A minibinder for a sesame cysteine proteinase inhibitor

How does a small helical protein hold on to a surface where greasy side chains, charged groups and exposed backbone sit side by side? Covering the grease keeps it away from water, but covering a polar group can cost it the water it was bonded to. This is the problem posed by a patch of loops and strands on a cysteine proteinase inhibitor from Sesamum. Nothing here is measured in an assay: structures and effects on binding are all model predictions.

The target sequence: MCISKIGGAPYPVEVTPEINDLGRFAVDEYNKKENTLLEFKEVYSAEKQLVNGFNYFLTLEAANEGKNNLYEATVFVTWEDNAKQLTAFKIVKARPGDIYPVEIDLGRFVVEEHNK

The starting binder, 71 residues long: QAKPRSKEEQFEAMMDNYEEIVQQYARGNMSDESFRMLQKLMDKKMRRKFPRRRVRRFLRLKRLLRRKLLQ

The binder's first two helices lie across the site. They meet the target's loop from Ile6 to Ala9, a largely hydrophobic stretch around Leu50 and Trp79, and the acidic pair Glu80 and Asp81. Each variant is compared with the reference, the best design so far, and all mutations are in the binder.

Q10L, N29D and M42S together likely make the binder much looser than the reference. The variant has no reliable pose. In the starting design, Gln10 rests on the target's Glu80, Asn29 makes a backbone hydrogen bond to its Ala9, and Met42 covers its Trp79. Serine is a small, polar substitute for that cover, though any of the mutations could be responsible.

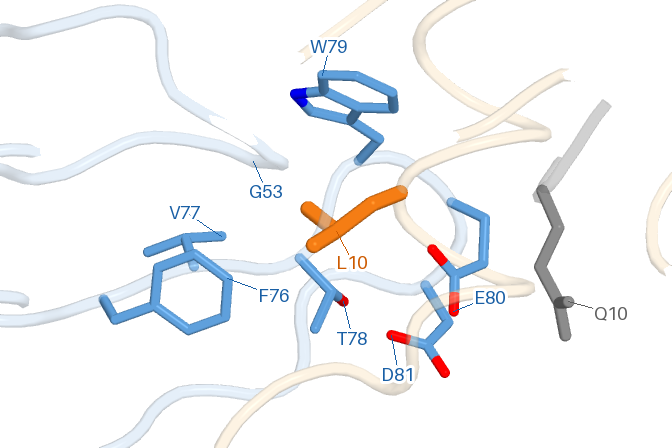
Q10L laid onto the earlier pose near the target's Trp79, Glu80 and Asp81, with the old side chain gray, the new one orange and target residues blue. The close-ups each come from a single predicted structure, whose polar contacts are dashed; only those that persist from model to model count as bonds in the text.

What K49L produces is tighter predicted binding. Lys49, on helix 2, forms salt bridges with the target's Glu80 and Asp81, while leucine simply packs against Glu80. Exposed salt bridges often gain little over contact with water, so a nonpolar fit against the glutamate's carbon chain may be worth more. This becomes the reference.

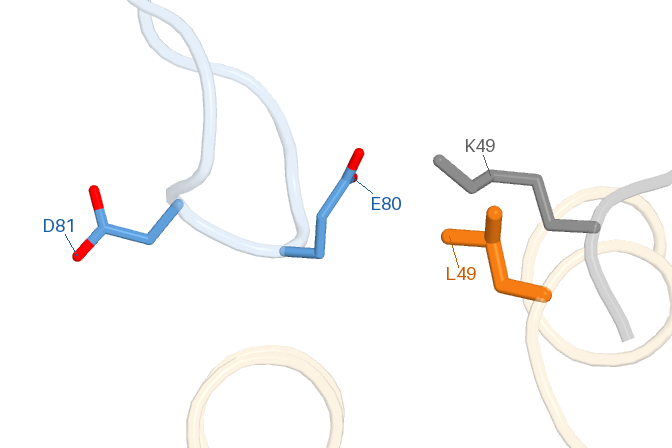
K49L beside the target's Glu80 and Asp81.

Next come R5N and L49S, probably looser than the reference. Asn5, in the binder's opening loop, keeps arginine's hydrogen bond to the backbone of the target's Asp81 but loses the packing and salt bridge. Ser49 hardly reaches the target's Glu80. Both shorter side chains give up contact with the acidic loop, and their effects cannot be separated.

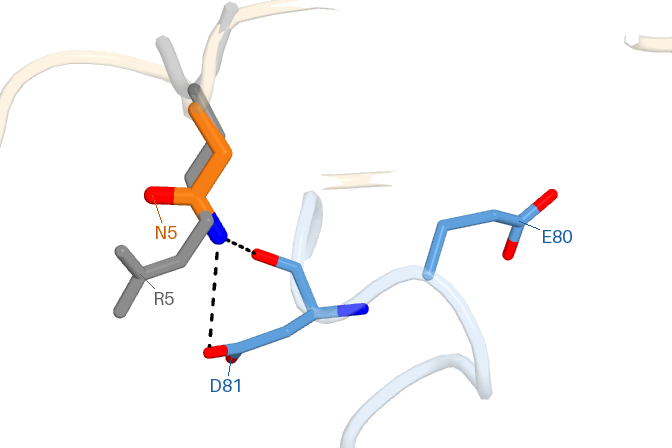
R5N beside the target's Glu80 and Asp81.

The predicted effect of L41I on affinity is beneficial. Leu41, on helix 2, touches the target's Asn52, and isoleucine reaches Trp79 as well. Meanwhile the binder's Arg5 moves from the target's Asp81 to Asn82 and the backbone of Trp79 and Glu80. Branching closer to the backbone may suit the space beside the tryptophan, and Ile41 is kept.

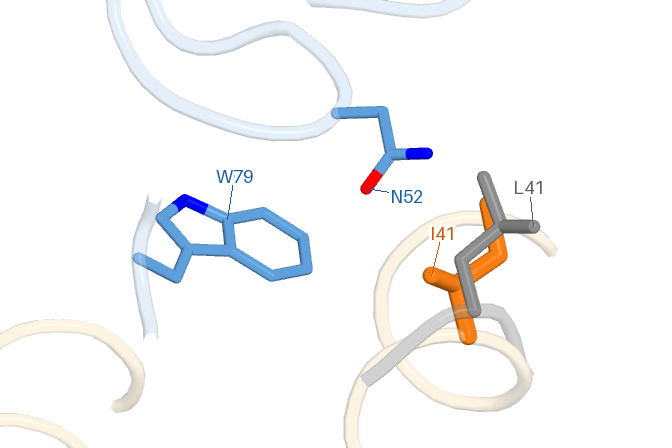
L41I with the target's Asn52 and Trp79.

Carrying E20A and Q24E, the binder is probably far weaker than the reference. Glu20, on helix 1, hydrogen-bonds to the target's Tyr11 and forms a salt bridge with its Lys48, whereas alanine only grazes Leu50. Glu24 preserves glutamine's packing on the target's Tyr11 and Leu50. The lost polar network is the likelier cause, although a new charge beside a leucine could also hurt.

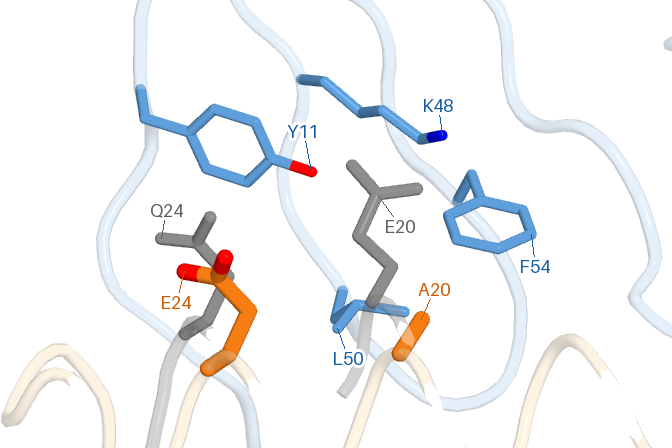
E20A and Q24E with the target's Tyr11, Lys48, Leu50 and Phe54.

In terms of predicted binding, M42A is a large step backward. Alanine still touches the target's Trp79, but a methyl group can cover much less of the ring than methionine does. The binder's Asn17 also stops packing there, and Arg5 and Gln10 lose hydrogen bonds to that loop's backbone. Bulk at position 42 seems to support the surrounding interface.

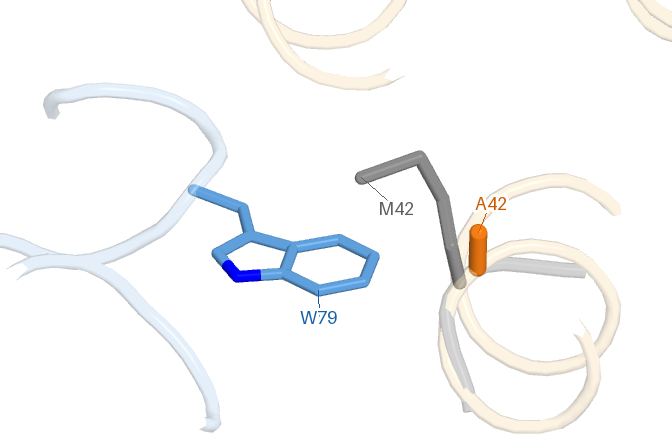
M42A and the target's Trp79, with the old binder laid onto the new pose.

I21K with S34K likely makes the binder far looser. The model cannot place this variant with confidence. Ile21 normally sits against the target's Leu50 and Trp79, an awkward place for a charge, and Ser34 hydrogen-bonds to the backbone of its Gly7, where a long lysine may not fit. Either change could explain the loss.

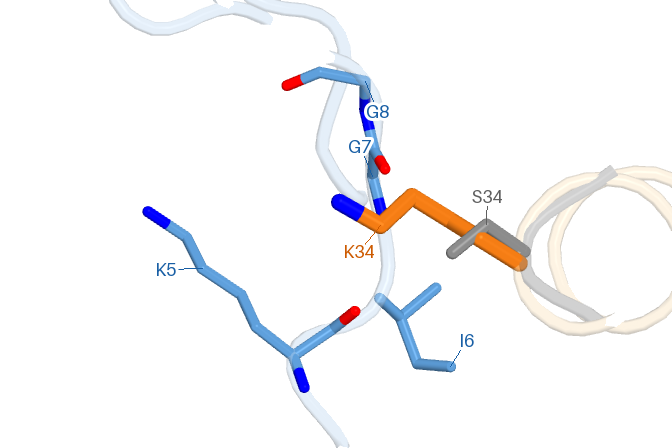
S34K laid onto the earlier pose near the target's Lys5, Ile6, Gly7 and Gly8.

What L59K produces in the model is essentially unaltered binding. Position 59 is on helix 3, and neither side chain makes lasting contact with the target, which plausibly explains the indifference. The reference keeps its leucine.

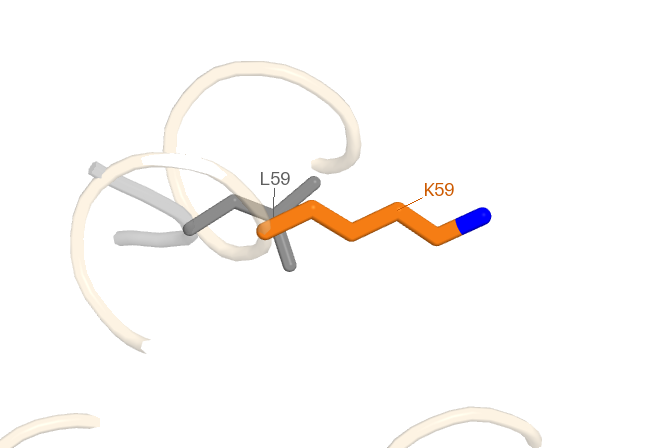
L59K, with no target residue close enough to be drawn.

Then M14E and I21L, probably much looser than the reference. Met14, on helix 1, packs against the target's Trp79 and Glu80, while glutamate holds on to neither. Leu21 keeps the target's Leu50 but lets go of Trp79. Replacing a hydrophobic contact with a negative charge next to an acidic loop looks the more costly change, though this pair alone cannot establish that.

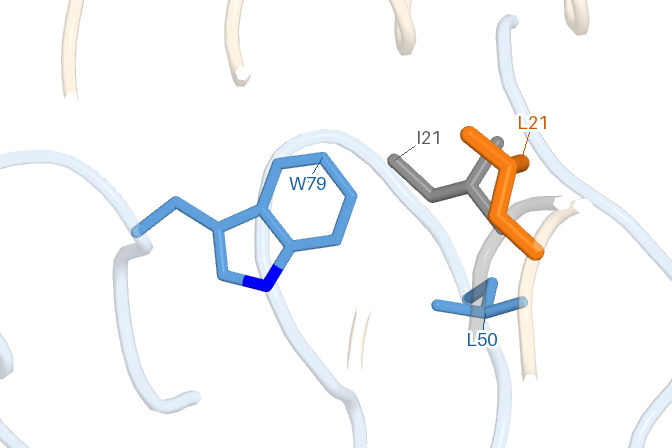
I21L with the target's Leu50 and Trp79.

The expected effect of A13L and M42F on affinity is favorable. Ala13, on helix 1, has no persistent contact in the reference, but leucine extends to the target's Asp81 and Asn82. Phe42 takes over from methionine on the target's Trp79, setting one aromatic ring against another. Either could supply the gain, which comes even though the binder's Ile41 leaves the target's Asn52. Both are carried forward.

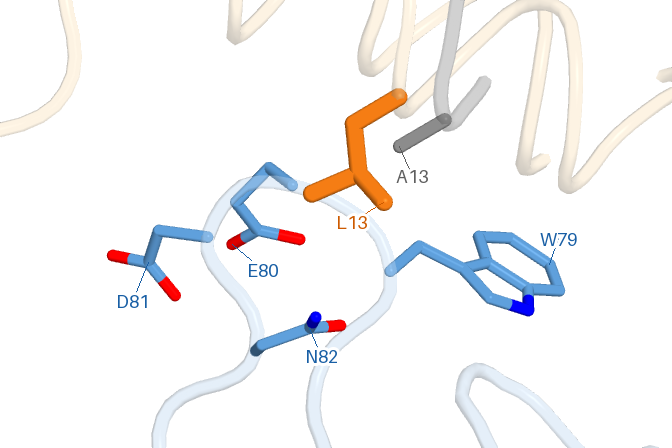
A13L with the target's Trp79, Glu80, Asp81 and Asn82.

With R5M, Q10H and L38W, the binder is probably much weaker. No dependable pose emerges. In the reference, Arg5 and Gln10 hydrogen-bond to the backbone of the target's acidic loop, and Leu38, on helix 2, fits against its Ile6 and Trp79. Tryptophan may be too large for that space, but it is not tested alone.

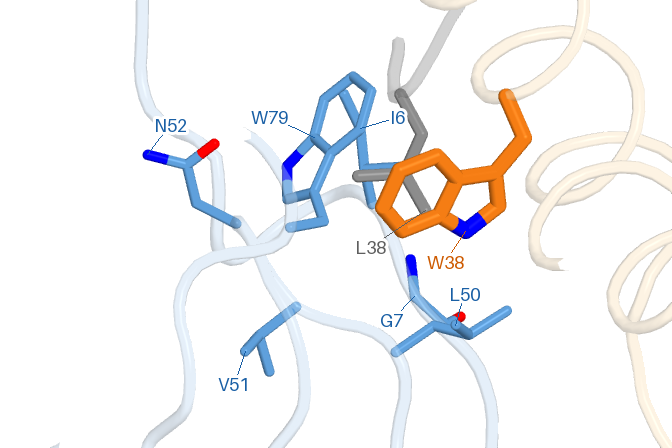
L38W among the target's Ile6, Gly7, Leu50, Val51, Asn52 and Trp79.

For predicted binding, L49F is a step backward. Phenylalanine packs on the target's Glu80 as leucine does, but the binder's Arg5, Gln10 and Leu13 each lose packing on the acidic loop. New contacts from its Ile41 and Lys45 apparently do not compensate. The rigid ring may nudge the loop away from its other partners.

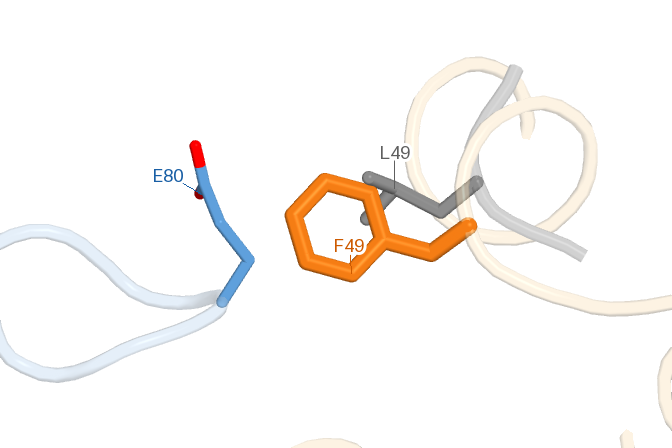
L49F beside the target's Glu80.

L38N likely makes the binder far looser. The complex no longer has a convincing pose. Asparagine is close to leucine in size, but it would put an amide against the target's hydrophobic Ile6 and Trp79. Since this mutation comes alone, it is good evidence that position 38 needs nonpolar character.

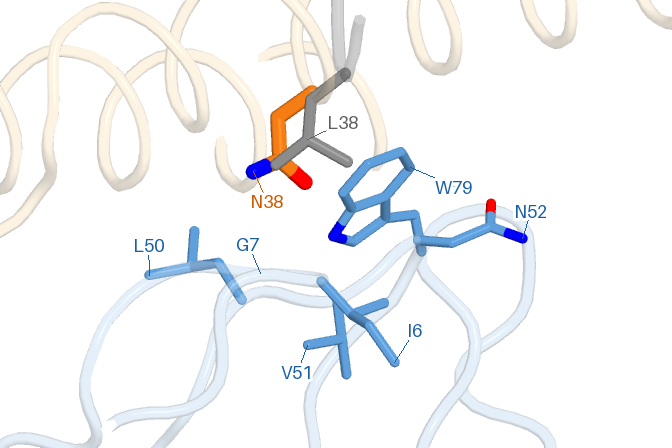
L38N among the target's Ile6, Gly7, Leu50, Val51, Asn52 and Trp79.

What Q10L, L13R and F42D produce is much weaker predicted binding. The pose is uncertain, so only the old contacts can guide us: Gln10 on the target's Glu80, Leu13 on its Asp81 and Asn82, and Phe42 on its Trp79. Aspartate is a natural suspect, since it replaces the tryptophan's cover with a charge near an already acidic loop, but the others may contribute.

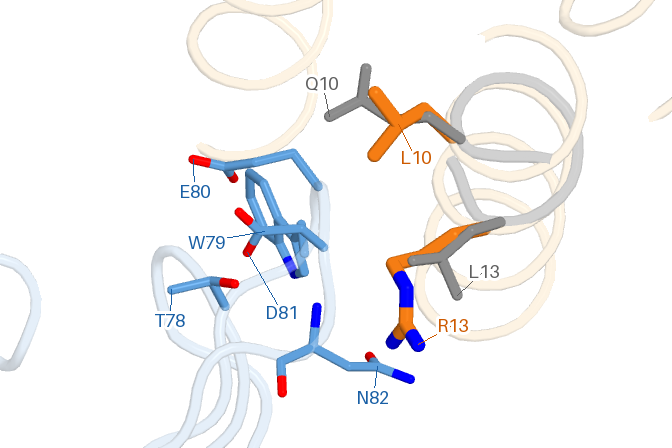
L13R and Q10L laid onto the earlier pose beside target residues Thr78 through Asn82.

Now R5Q, N17S and K45Y, probably far looser than the reference. The model finds no trustworthy arrangement. Besides Arg5's hold on the target's Asp81, much is at stake. Asn17, on helix 1, packs on the target's Phe54 and Trp79 and bonds to the latter's backbone. Lys45, on helix 2, bonds to its Asn52, lies along Trp79 and pairs with Glu80. Serine may be too short, and tyrosine cannot supply lysine's charge.

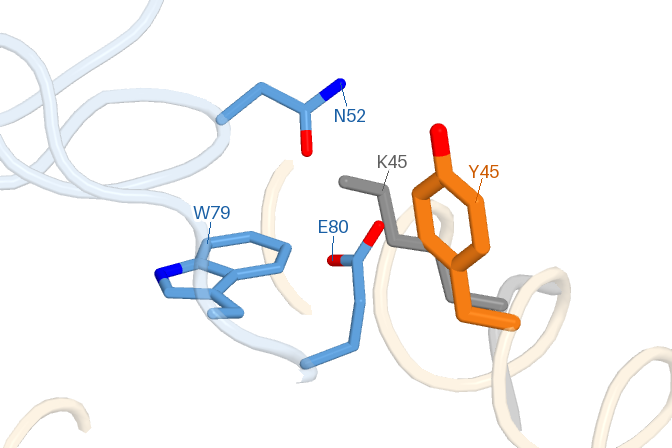
K45Y laid onto the earlier pose near the target's Asn52, Trp79 and Glu80.

The computed effect of R5M alone on affinity is beneficial. Methionine keeps the packing on the target's Asp81 and gives up arginine's hydrogen bond to its backbone. The contacts do not really explain the gain, but they show that this bond is dispensable. Met5 joins the reference, and the result points toward Q10H or L38W as the trouble in their earlier combination with it.

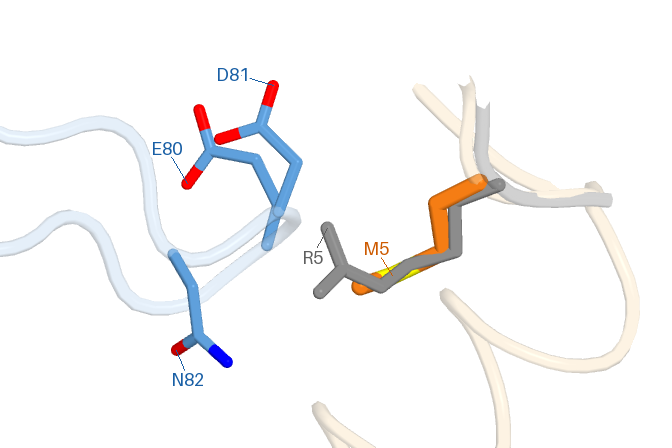
R5M with the target's Glu80, Asp81 and Asn82.

Carrying I21L, M37Q and L64R, the binder is probably stronger than the reference. Leu21 again keeps the target's Leu50 and releases Trp79. Gln37, on helix 2, stays on the target's Ile6 but loses Met1, and position 64, on helix 3, remains off the interface. The binder's Met30 regains contact with the target's Gly8. No clear source of the gain emerges, but all are kept. Leu21 is evidently tolerated here, which adds to the earlier suspicion of M14E.

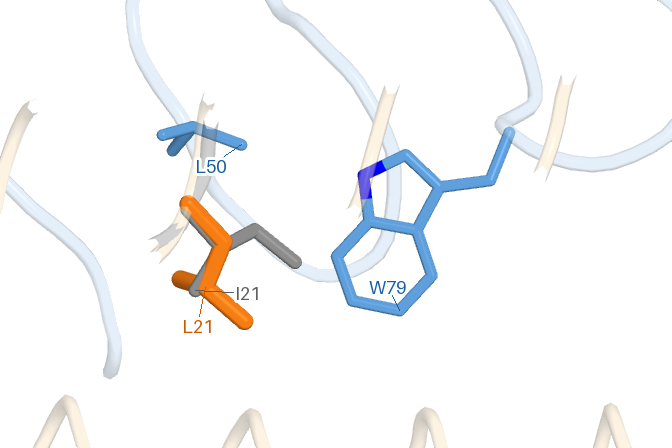
I21L beside the target's Leu50 and Trp79.

As for predicted binding, S34E is a large setback. Serine nestles against the target's Gly7 and hydrogen-bonds to its backbone, while glutamate merely brushes Gly7 and Gly8. The binder's Met30 also loses the target's Gly8. Glycines let a helix come very close, and a long, charged side chain probably spoils that approach, as lysine may have done earlier.

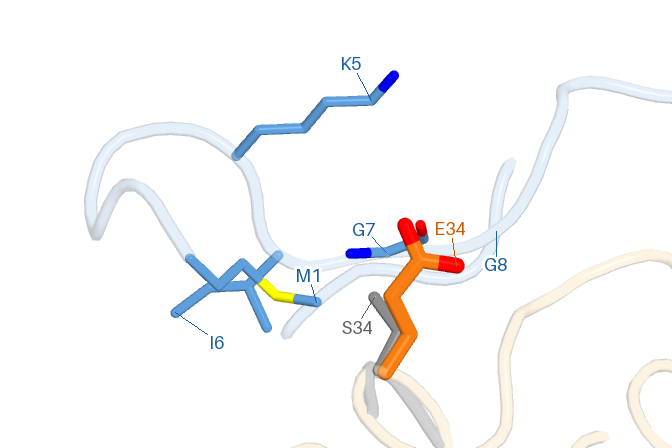
S34E with the target's Met1, Lys5, Ile6, Gly7 and Gly8.

L21A likely makes the binder looser. Alanine still touches the target's Leu50, but the binder's Leu38 loses its packing on the target's Ile6 and Val51. A larger hydrophobic side chain at position 21 may therefore help hold helix 2 in place as well as meet the target.

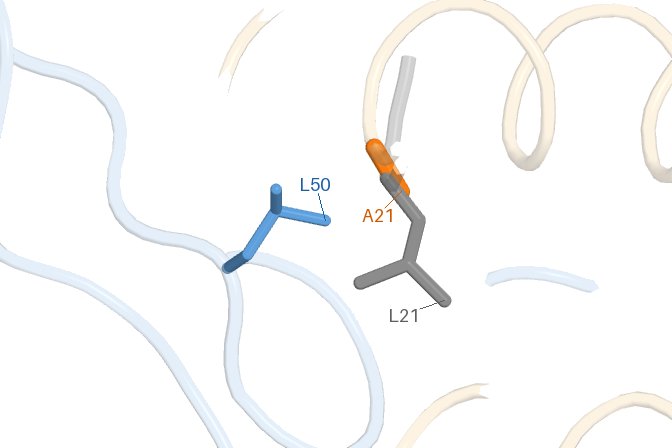
L21A beside the target's Leu50.

The best design overall carries R5M, A13L, I21L, M37Q, L41I, M42F, K49L and L64R. It is predicted to bind far better than the starting design, and its interface is modelled with confidence.

Its sequence: QAKPMSKEEQFELMMDNYEELVQQYARGNMSDESFRQLQKIFDKKMRRLFPRRRVRRFLRLKRRLRRKLLQ

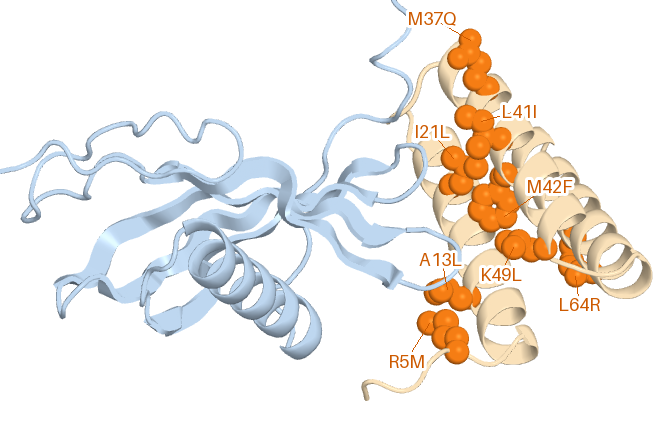
The whole final complex, with the target pale blue, the binder pale orange and side chains that differ from the start as orange spheres.

The predictions favor a hydrophobic center over the target's Trp79, Leu50 and Ile6. On the binder, that means a large nonpolar side chain at 42, leucine at 38, leucine or isoleucine at 21, and probably methionine at 14. Isoleucine is preferred at 41, although it has no steady target contact in the final model. Against the target's acidic loop, methionine at 5 and leucine at 49 do better than positive charges, and leucine at 13 adds packing.

Around that center, the predictions favor polar groups with specific partners. The clearest is the binder's small Ser34 on the backbone of the target's Gly7. The binder's Glu20, Asn17 and Lys45 also look worth keeping, for the target's Tyr11 and Lys48, its Trp79 backbone, and its Asn52 and Glu80 respectively, though each is changed only alongside other mutations. The things to avoid are shrinking the central side chains, putting polar or charged groups in their place, setting a long, charged residue at 34, and enlarging position 49 to phenylalanine.